Reading a nanobody interface on a fish PX domain, one variant at a time

The target is a PX domain-containing protein from Clupeocephala, a large group of bony fishes; the sequence may be one domain of it. PX domains are best known for binding phosphoinositide lipids.

Target sequence: MQEFISVWVRDPRIQKEDFWHAYMDYEICVHTNSLAFTKKSSCVRRRYSEFVWLRQKLQDNALLLVHLPELPPKNPFFSLNNARQISARMEGLRHFLEEIVGSPVLLSDSCLHLFLQSQLSVKKIEACAEGRSRYTVAQAIQNSSSQAQRFGSDENTQEEGETDSG

The binder is a nanobody of 119 residues, numbered sequentially along the chain.

Starting design: EVQLQESGGGLVQAGGSLRLSCAASGRTFGIYQMGWFRQAPGKEREFVAEIFLLLGNTYYADSVKGRFTISRDNAKNTVYLQMNSLKPEDTAVYYCAARVGIEDPTDYWGQGTQVTVSS

In silico complex, binder last:
């Protein structure tokens, strides 16, 4: 049976922590028959700074065995063509993950699986992977749902992009 | 590196309207969010409205919802605050703000423009 791992990055959203203190995140989805993964299908939301953390963590754990792929630019120059810039960023993030899951060395890292299939913050991912939490990696992933949200449905009236129905 | 210039303030009677403008200049390529804050005498600066230039989302403080509208000029780095049905409690200095960098952002502020609403 041929193993496959499909990863995609979609659904960019503005998440509000407070007025003026919003951030952007993305839905990260995995579909696979690989036994390396706890779930065969999952979706979690991650922001760019969590990808930065993941890249550094995986590089530290892998030492010199593999070289990590690059992330898309941290702060691209935005203009009137913002939709194309967001799409390019999502494709860069997808490609980054695709290369990582294709590496047997990187695929063995618990932090990668917690990043892809759990709702844990990066702090909690580190604690879990280092055995400093009350739950195991598998438990953290099994308890996760795609319903965990950083910003709920608190729309100020004018989120025009994704939910504007007039 | 980013300079913000507000204009359009003034004196207006209650129930009236004003339109504020904020023009951004300098290194504006990384501005992803612009907004308006206000400060009345003896009070803390408070949020009024914001627009997220990447996706076009807008958000408003509860005290101004339905009366104020933030918008932008697609051809310029300029945002507007249309203020309708003005009340004396809207009297304040209004500040434009811009946030540069989607990650680890830096905030820039204008010098402010006075809005006075007489009863």

The target site combines a greasy surface (I14, A22, M24, F77, F78, I86), an aromatic loop (F19, W20) and basic residues (K16, R47, K74, R89). In the starting model, the binder's CDR2 covers much of the greasy surface, while CDR3 reaches W20 and the basic residues. All structures and outcomes here are computed from predicted interfaces; none has been measured in the laboratory.

Each variant below is built on the best design so far, which at first is the starting design. Y59→N means that Y59 is replaced by N.

1. In CDR3, binder I102 packs against target M24, N75, F78 and R89, and D104 forms a salt bridge with target K74. What do the mutations I102→Y and D104→E do together?
Prediction: The variant underperforms in silico, and the best design so far stays. The model no longer settles on a dependable pose, so the new contacts cannot be read. E104 keeps the negative charge, so the bulkier Y102 may be the harder change to fit, but the pair is not separated.

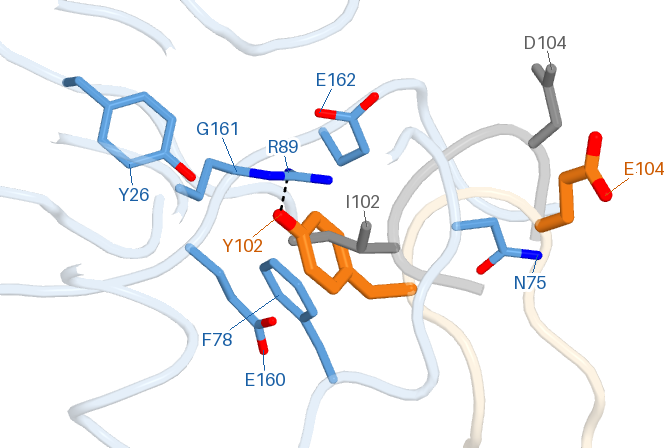
Close-up of I102→Y and D104→E near target N75, F78 and R89, with the old side chains gray, the new ones orange and the target's residues blue. Only one of the repeated predictions is pictured each time, with dashes for its possible hydrogen bonds; the discussion ignores those that don't recur across predictions.

2. Binder Y59, at the edge of CDR2, packs on target K16 and F19. What does Y59→N do?
Prediction: The variant performs about level with the best design so far, which is kept. N59 still meets F19 but loses K16, and the backbone hydrogen bond between binder F29 and target F78 disappears. Binder N57 now packs on I14, which may offset part of the loss.

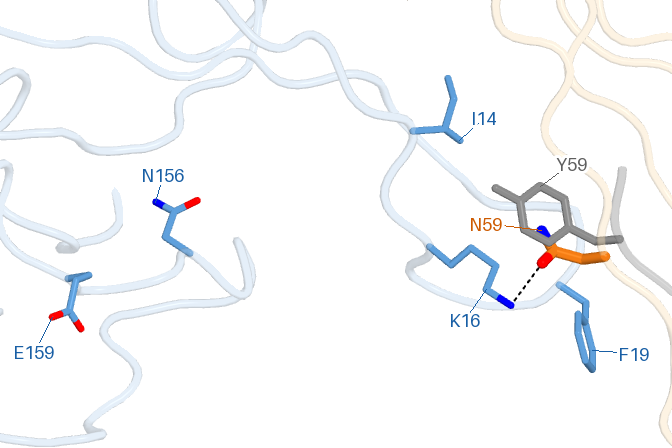
Close-up of Y59→N with target I14, K16 and F19.

3. Binder L54 in CDR2 packs on target M24, F78, N82 and I86. What follows from L54→S, Y59→G and D104→N together?
Prediction: The modelled interaction gets weaker, and the variant is set aside. No reliable pose emerges. S54 is small and polar where L54 was greasy, a plausible cost on this surface, though N104 also gives up the charge that paired with K74, and the three mutations cannot be told apart.

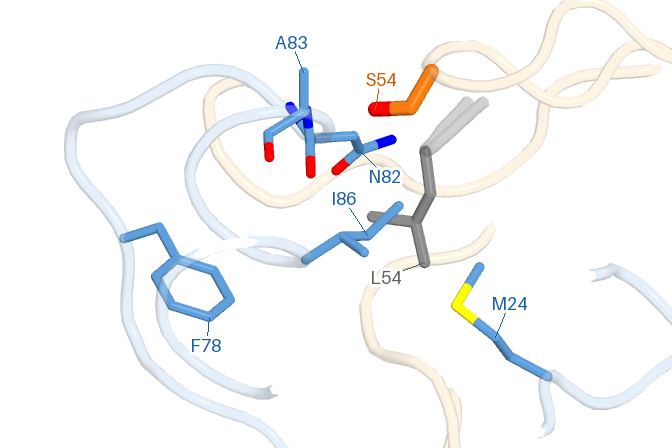
Close-up of L54→S with target M24, F78, N82 and I86.

4. In CDR2, the backbone of binder L53 hydrogen-bonds to target N82, and L55 packs on I14, M24 and I86. In CDR3, G101 only grazes N75. What do L53→I, L55→Q and G101→P do?
Prediction: This variant underperforms by a wide margin in silico, so nothing carries forward. The model gives no trustworthy pose. Polar Q55 is probably a poor match for the greasy I14, M24 and I86, but the share owed to each mutation is unknown.

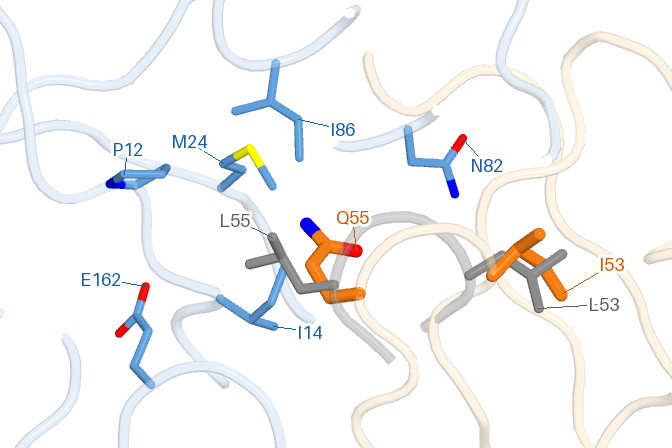
Close-up of L53→I and L55→Q, laid onto the earlier design's pose, with target I14, M24, N82 and I86.

5. Binder R99 in CDR3 packs on target W20, and its side chain hydrogen-bonds to the W20 backbone. What do L54→F and R99→T do together?
Prediction: The variant outperforms in silico and becomes the best design so far. F54 holds the same four target residues as L54, and T99 hydrogen-bonds to the W20 side chain. Binder Q33 takes up a bond to the W20 backbone as E50 loses one. An aromatic ring plausibly suits the greasy surface, but the pair shares the credit.

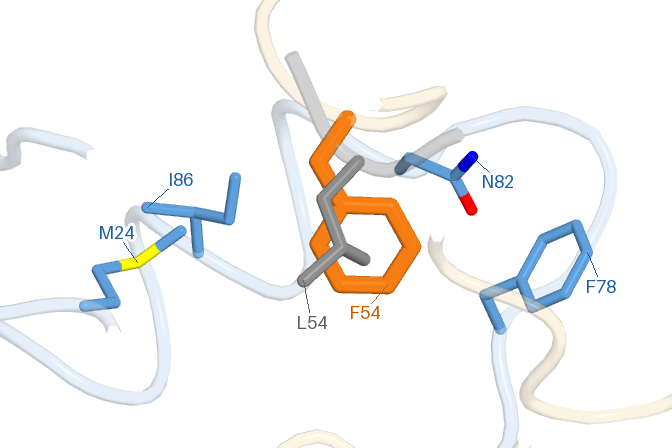
Close-up of L54→F with target M24, F78, N82 and I86.

6. Binder Y32 in CDR1 grazes target A22; in CDR2, L53 grazes N82 and N57 packs on I14. What do Y32→F, L53→W and N57→Q do?
Prediction: The modelled interaction gets stronger, and all three mutations are carried forward. F32 now packs on I14, W53 still only skims N82, and Q57 keeps I14. Binder F54 gains P12 and A83 but gives up F78. Losing a polar hydroxyl may help residue 32 sit against I14, though no single mutation is isolated.

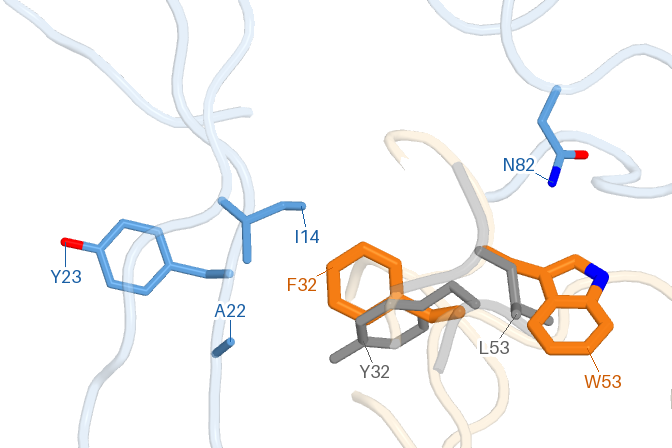
Close-up of Y32→F and L53→W with target I14, A22 and N82.

7. Three binder residues now touch the K16 and W20 side of the site: Y59 packs on K16, while T99 and D107 in CDR3 each hydrogen-bond to W20. What do Y59→L, T99→I and D107→Y do?
Prediction: The variant underperforms in silico, and the best design so far stands. L59 barely reaches K16. I99 packs on F19 and W20 but cannot replace the side-chain hydrogen bond, a likely cost. Y107 bonds to the W20 backbone instead, and binder Q33 shifts from W20 to F19. The losses are shared among three mutations.

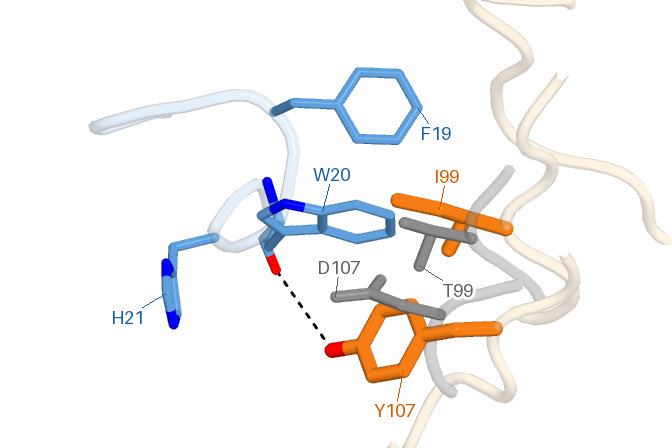
Close-up of T99→I and D107→Y with target F19, W20 and H21.

8. Binder F54 now packs on target P12, M24, N82, A83 and I86, while its neighbor L55 has only light contacts. What do F54→N and L55→F do?
Prediction: The modelled interaction gets weaker, and the variant is not adopted. The N54 side chain hydrogen-bonds to the backbone of L80, N81 and N82, yet it no longer packs on P12 or M24. F55 does pack on I14, M24 and I86. Moving the ring one position along seems not to compensate, perhaps because polar N54 suits the greasy surface less well.

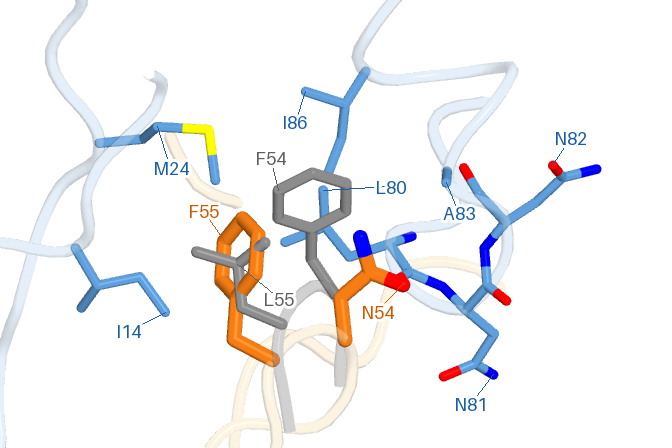
Close-up of F54→N and L55→F with target M24, L80, N82 and I86.

9. Binder E103 in CDR3 forms salt bridges with target R47 and R89 and packs on Y48 and K74. What do E103→A and, in CDR1, F32→I do together?
Prediction: The variant falls far behind in silico, and both mutations are dropped. The model finds no dependable pose. A103 has no charge to offer the two arginines, a likely contributor, but F32→I changes at the same time.

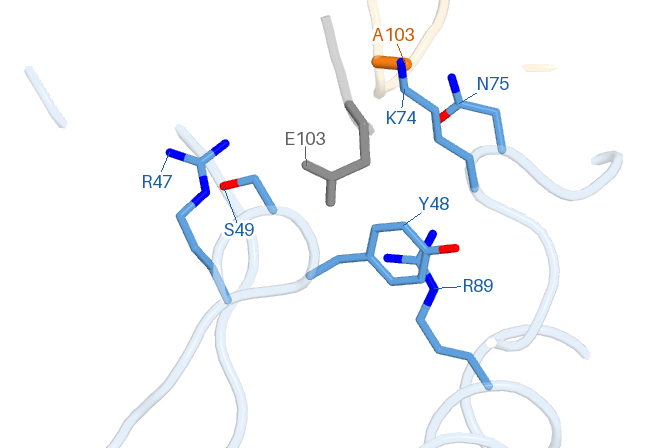
Close-up of E103→A, laid onto the earlier design's pose, with target R47, Y48, K74 and R89.

10. Binder F52 in CDR2 packs on target I14 and A22. What does the larger aromatic of F52→W do on its own?
Prediction: It underperforms by a wide margin in silico, leaving the best design so far unchanged. W52 keeps I14 and A22 and even adds K16, while binder F54 loses A83. These contacts do not account for so large a drop; the extra bulk may fit poorly.

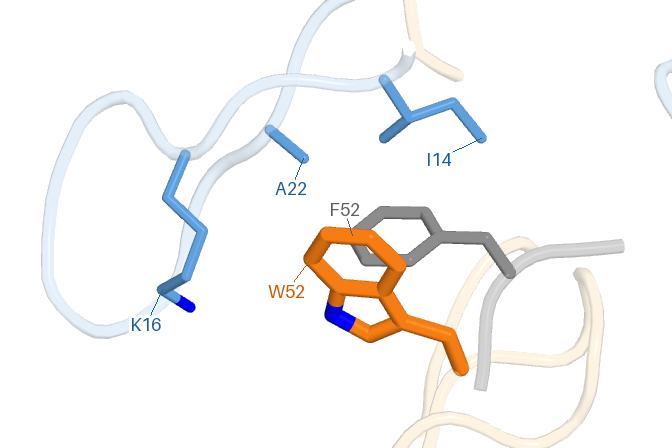
Close-up of F52→W with target I14, K16 and A22.

11. In CDR3, binder A98 skims target W20, T99 hydrogen-bonds to W20, and I102 packs on F78 while its backbone bonds to N75. What do A98→V, T99→I and I102→T do?
Prediction: The modelled interaction gets much weaker, and the variant is rejected. No usable pose remains to show why. I99 lacks the hydroxyl that T99 offered W20, which may matter, but the three mutations arrive together.

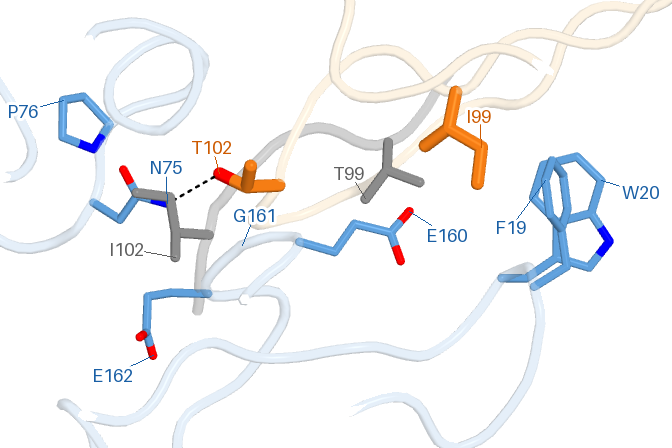
Close-up of T99→I and I102→T with target F19, W20 and N75.

12. Binder F29 in CDR1 packs on target F77 and S79, and Y59 packs on K16. What do F29→L and Y59→F do?
Prediction: The variant comes out about even, and the best design so far is retained. L29 keeps F77 but loses S79; F59 keeps K16. Leucine is still greasy enough for F77, and the tyrosine hydroxyl seems dispensable, unless two opposing effects cancel.

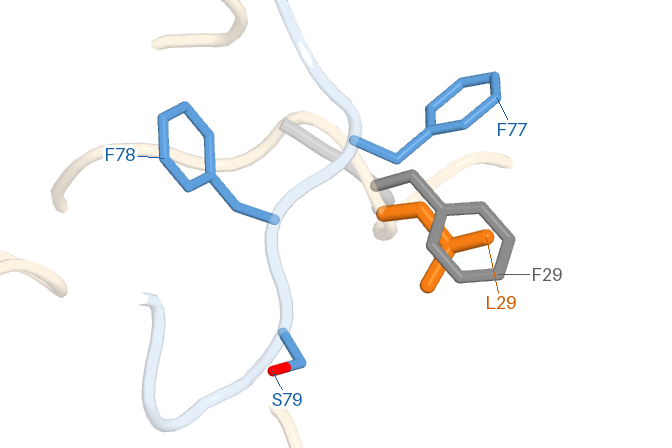
Close-up of F29→L with target F77, F78 and S79.

13. What do L55→I and Y59→L in CDR2 do when combined with D107→N in CDR3?
Prediction: The variant underperforms in silico and is left behind. I55 packs on I14 and L59 keeps K16, but N107 packs on W20 without the hydrogen bond that D107 made. Binder Q33 again moves from W20 to F19. Weaker anchoring at W20 is a reasonable suspect, not an isolated cause.

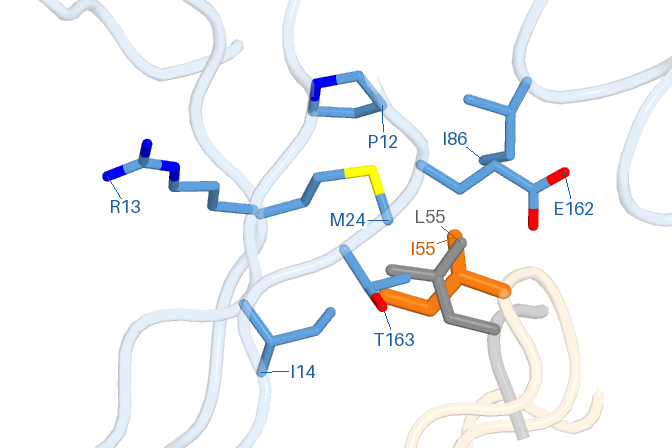
Close-up of L55→I with target P12, I14, M24 and I86.

14. Binder G101, near the tip of CDR3, only grazes target N75. What does G101→D do alone?
Prediction: The variant outperforms in silico and becomes the best design so far. D101 itself makes no lasting contact with the target. Binder I102 gains M24, while F54 loses A83 and D104 stops packing on K74. The contacts do not explain the gain; an added negative charge may suit the basic surroundings.

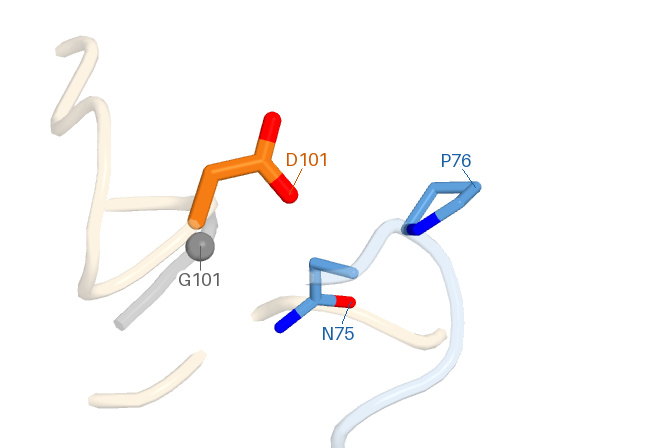
Close-up of G101→D with target N75 and P76.

15. Binder G35 in CDR1 lies close to target W20, F52 packs on I14 and A22, and F54 packs on P12, I14, M24 and I86. What do G35→L, F52→I and F54→L do?
Prediction: The variant does far worse in silico, and none of it is kept. The pose is too uncertain to read. Two aromatic rings leave CDR2 at once, a likely loss on this surface, though the bulk of L35 could contribute too.

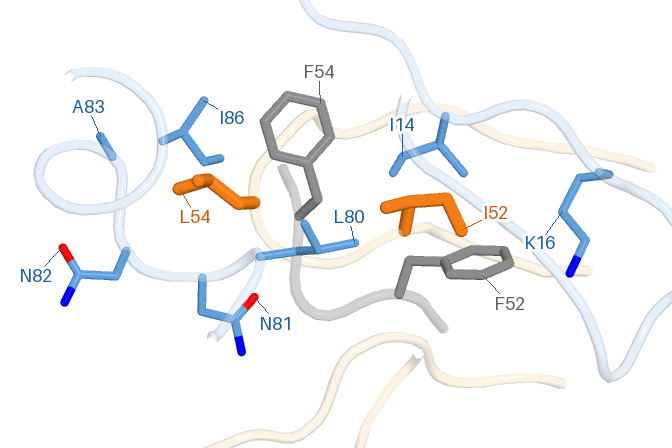
Close-up of F52→I and F54→L with target I14, K16, N82 and I86.

16. What happens when F54→L is paired with two CDR3 mutations, I102→V and D104→T?
Prediction: The modelled interaction gets far weaker, and the best design so far holds. L54 keeps M24 and I86 and meets L80, but loses P12 and I14. V102 merely skims P76 where I102 packed on M24 and F78, and T104 makes no stable contact. Losing the charge that paired with K74 is one probable cost among several.

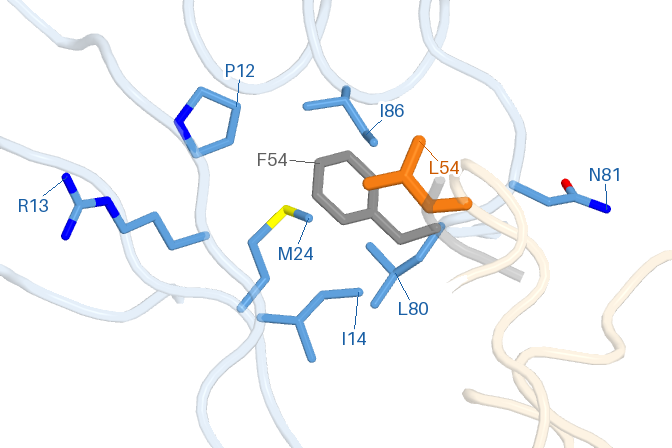
Close-up of F54→L with target P12, I14, M24, L80 and I86.

17. Binder F32 and A98 now lie lightly against target A22 and W20 respectively. What do F32→Y, which restores the starting residue, and A98→V do?
Prediction: The variant underperforms in silico and is not carried forward. Both new side chains touch the target as lightly as the old ones, and binder D107 even gains a hydrogen bond to H21. The contacts leave the decline unexplained.

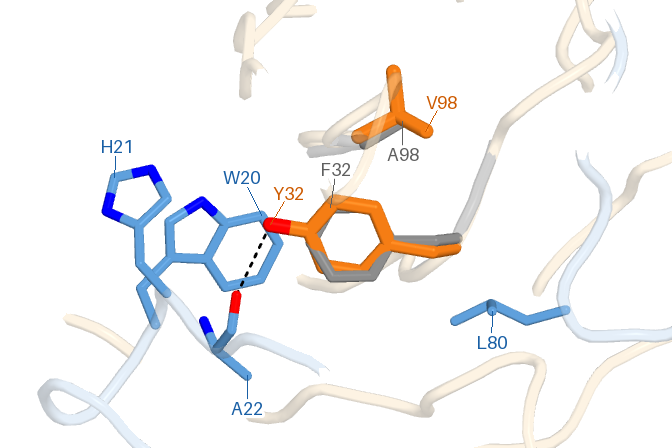
Close-up of F32→Y and A98→V with target W20, H21 and A22.

18. What does F52→L do alone, trading an aromatic ring for a smaller greasy side chain?
Prediction: It underperforms by a wide margin in silico, and the best design so far remains. L52 still packs on I14 and A22, and D107 gains a bond to H21, so the listed contacts do not reveal the cost. The missing aromatic ring is the plainest suspect.

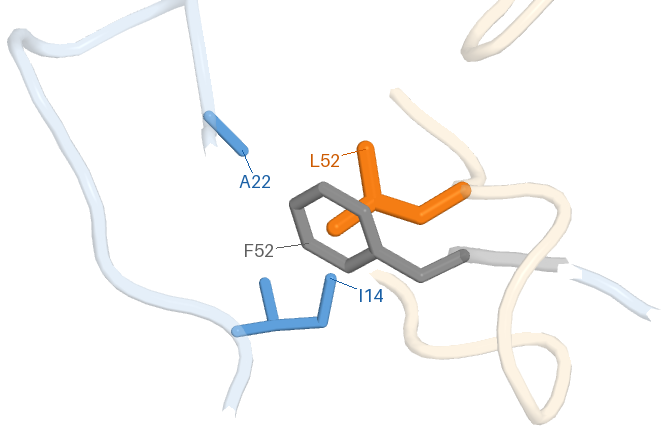
Close-up of F52→L with target I14 and A22.

The best design overall is therefore the variant with G101→D, which also carries Y32→F, L53→W, L54→F, N57→Q and R99→T. Its modelled interaction is far stronger than that of the starting design.

Final design: EVQLQESGGGLVQAGGSLRLSCAASGRTFGIFQMGWFRQAPGKEREFVAEIFWFLGQTYYADSVKGRFTISRDNAKNTVYLQMNSLKPEDTAVYYCAATVDIEDPTDYWGQGTQVTVSS

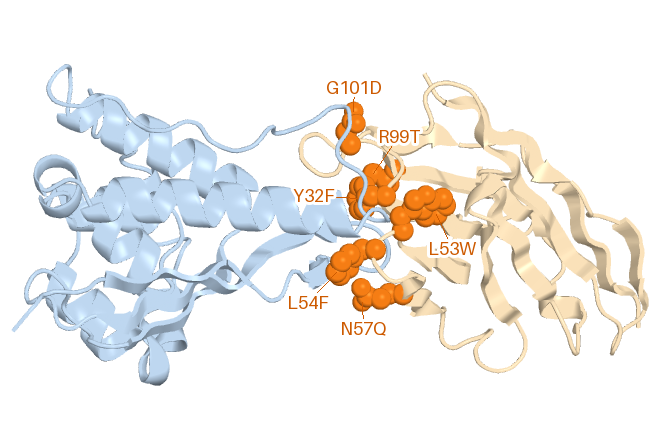
The whole final complex, with the target pale blue, the binder pale orange and the side chains that differ from the start shown as orange spheres.

What this target wants from a binder

The predictions favor aromatic side chains in CDR2 facing the greasy surface. The clearest case is F52 against I14 and A22: W and L each fail badly alone, and I fails in company. F54, spread over P12, I14, M24 and I86, looks similar, but every test there involved other mutations. L55 is best left alone on present evidence, since Q, F and I all appear only in losing combinations.

Around W20, they favor small or polar partners that can hydrogen-bond: T99 and D107, alongside Q33, which was never mutated. I at 99, and Y or N at 107, appear only in weaker variants. G35 and A98 probably need to stay small.

Toward K74 and R89, they favor acidic E103 and D104, with I102 packing on M24 and F78; replacements at all three lose, always in combination. D101 helps on its own, for reasons the contacts do not show.

Position 59 is more forgiving: N alone, and F alongside F29→L, are both roughly neutral. What the predictions advise against is polar residues on the greasy surface, loss of acidic charge near the basic residues, and any assumption that keeping the same contacts keeps the same predicted strength.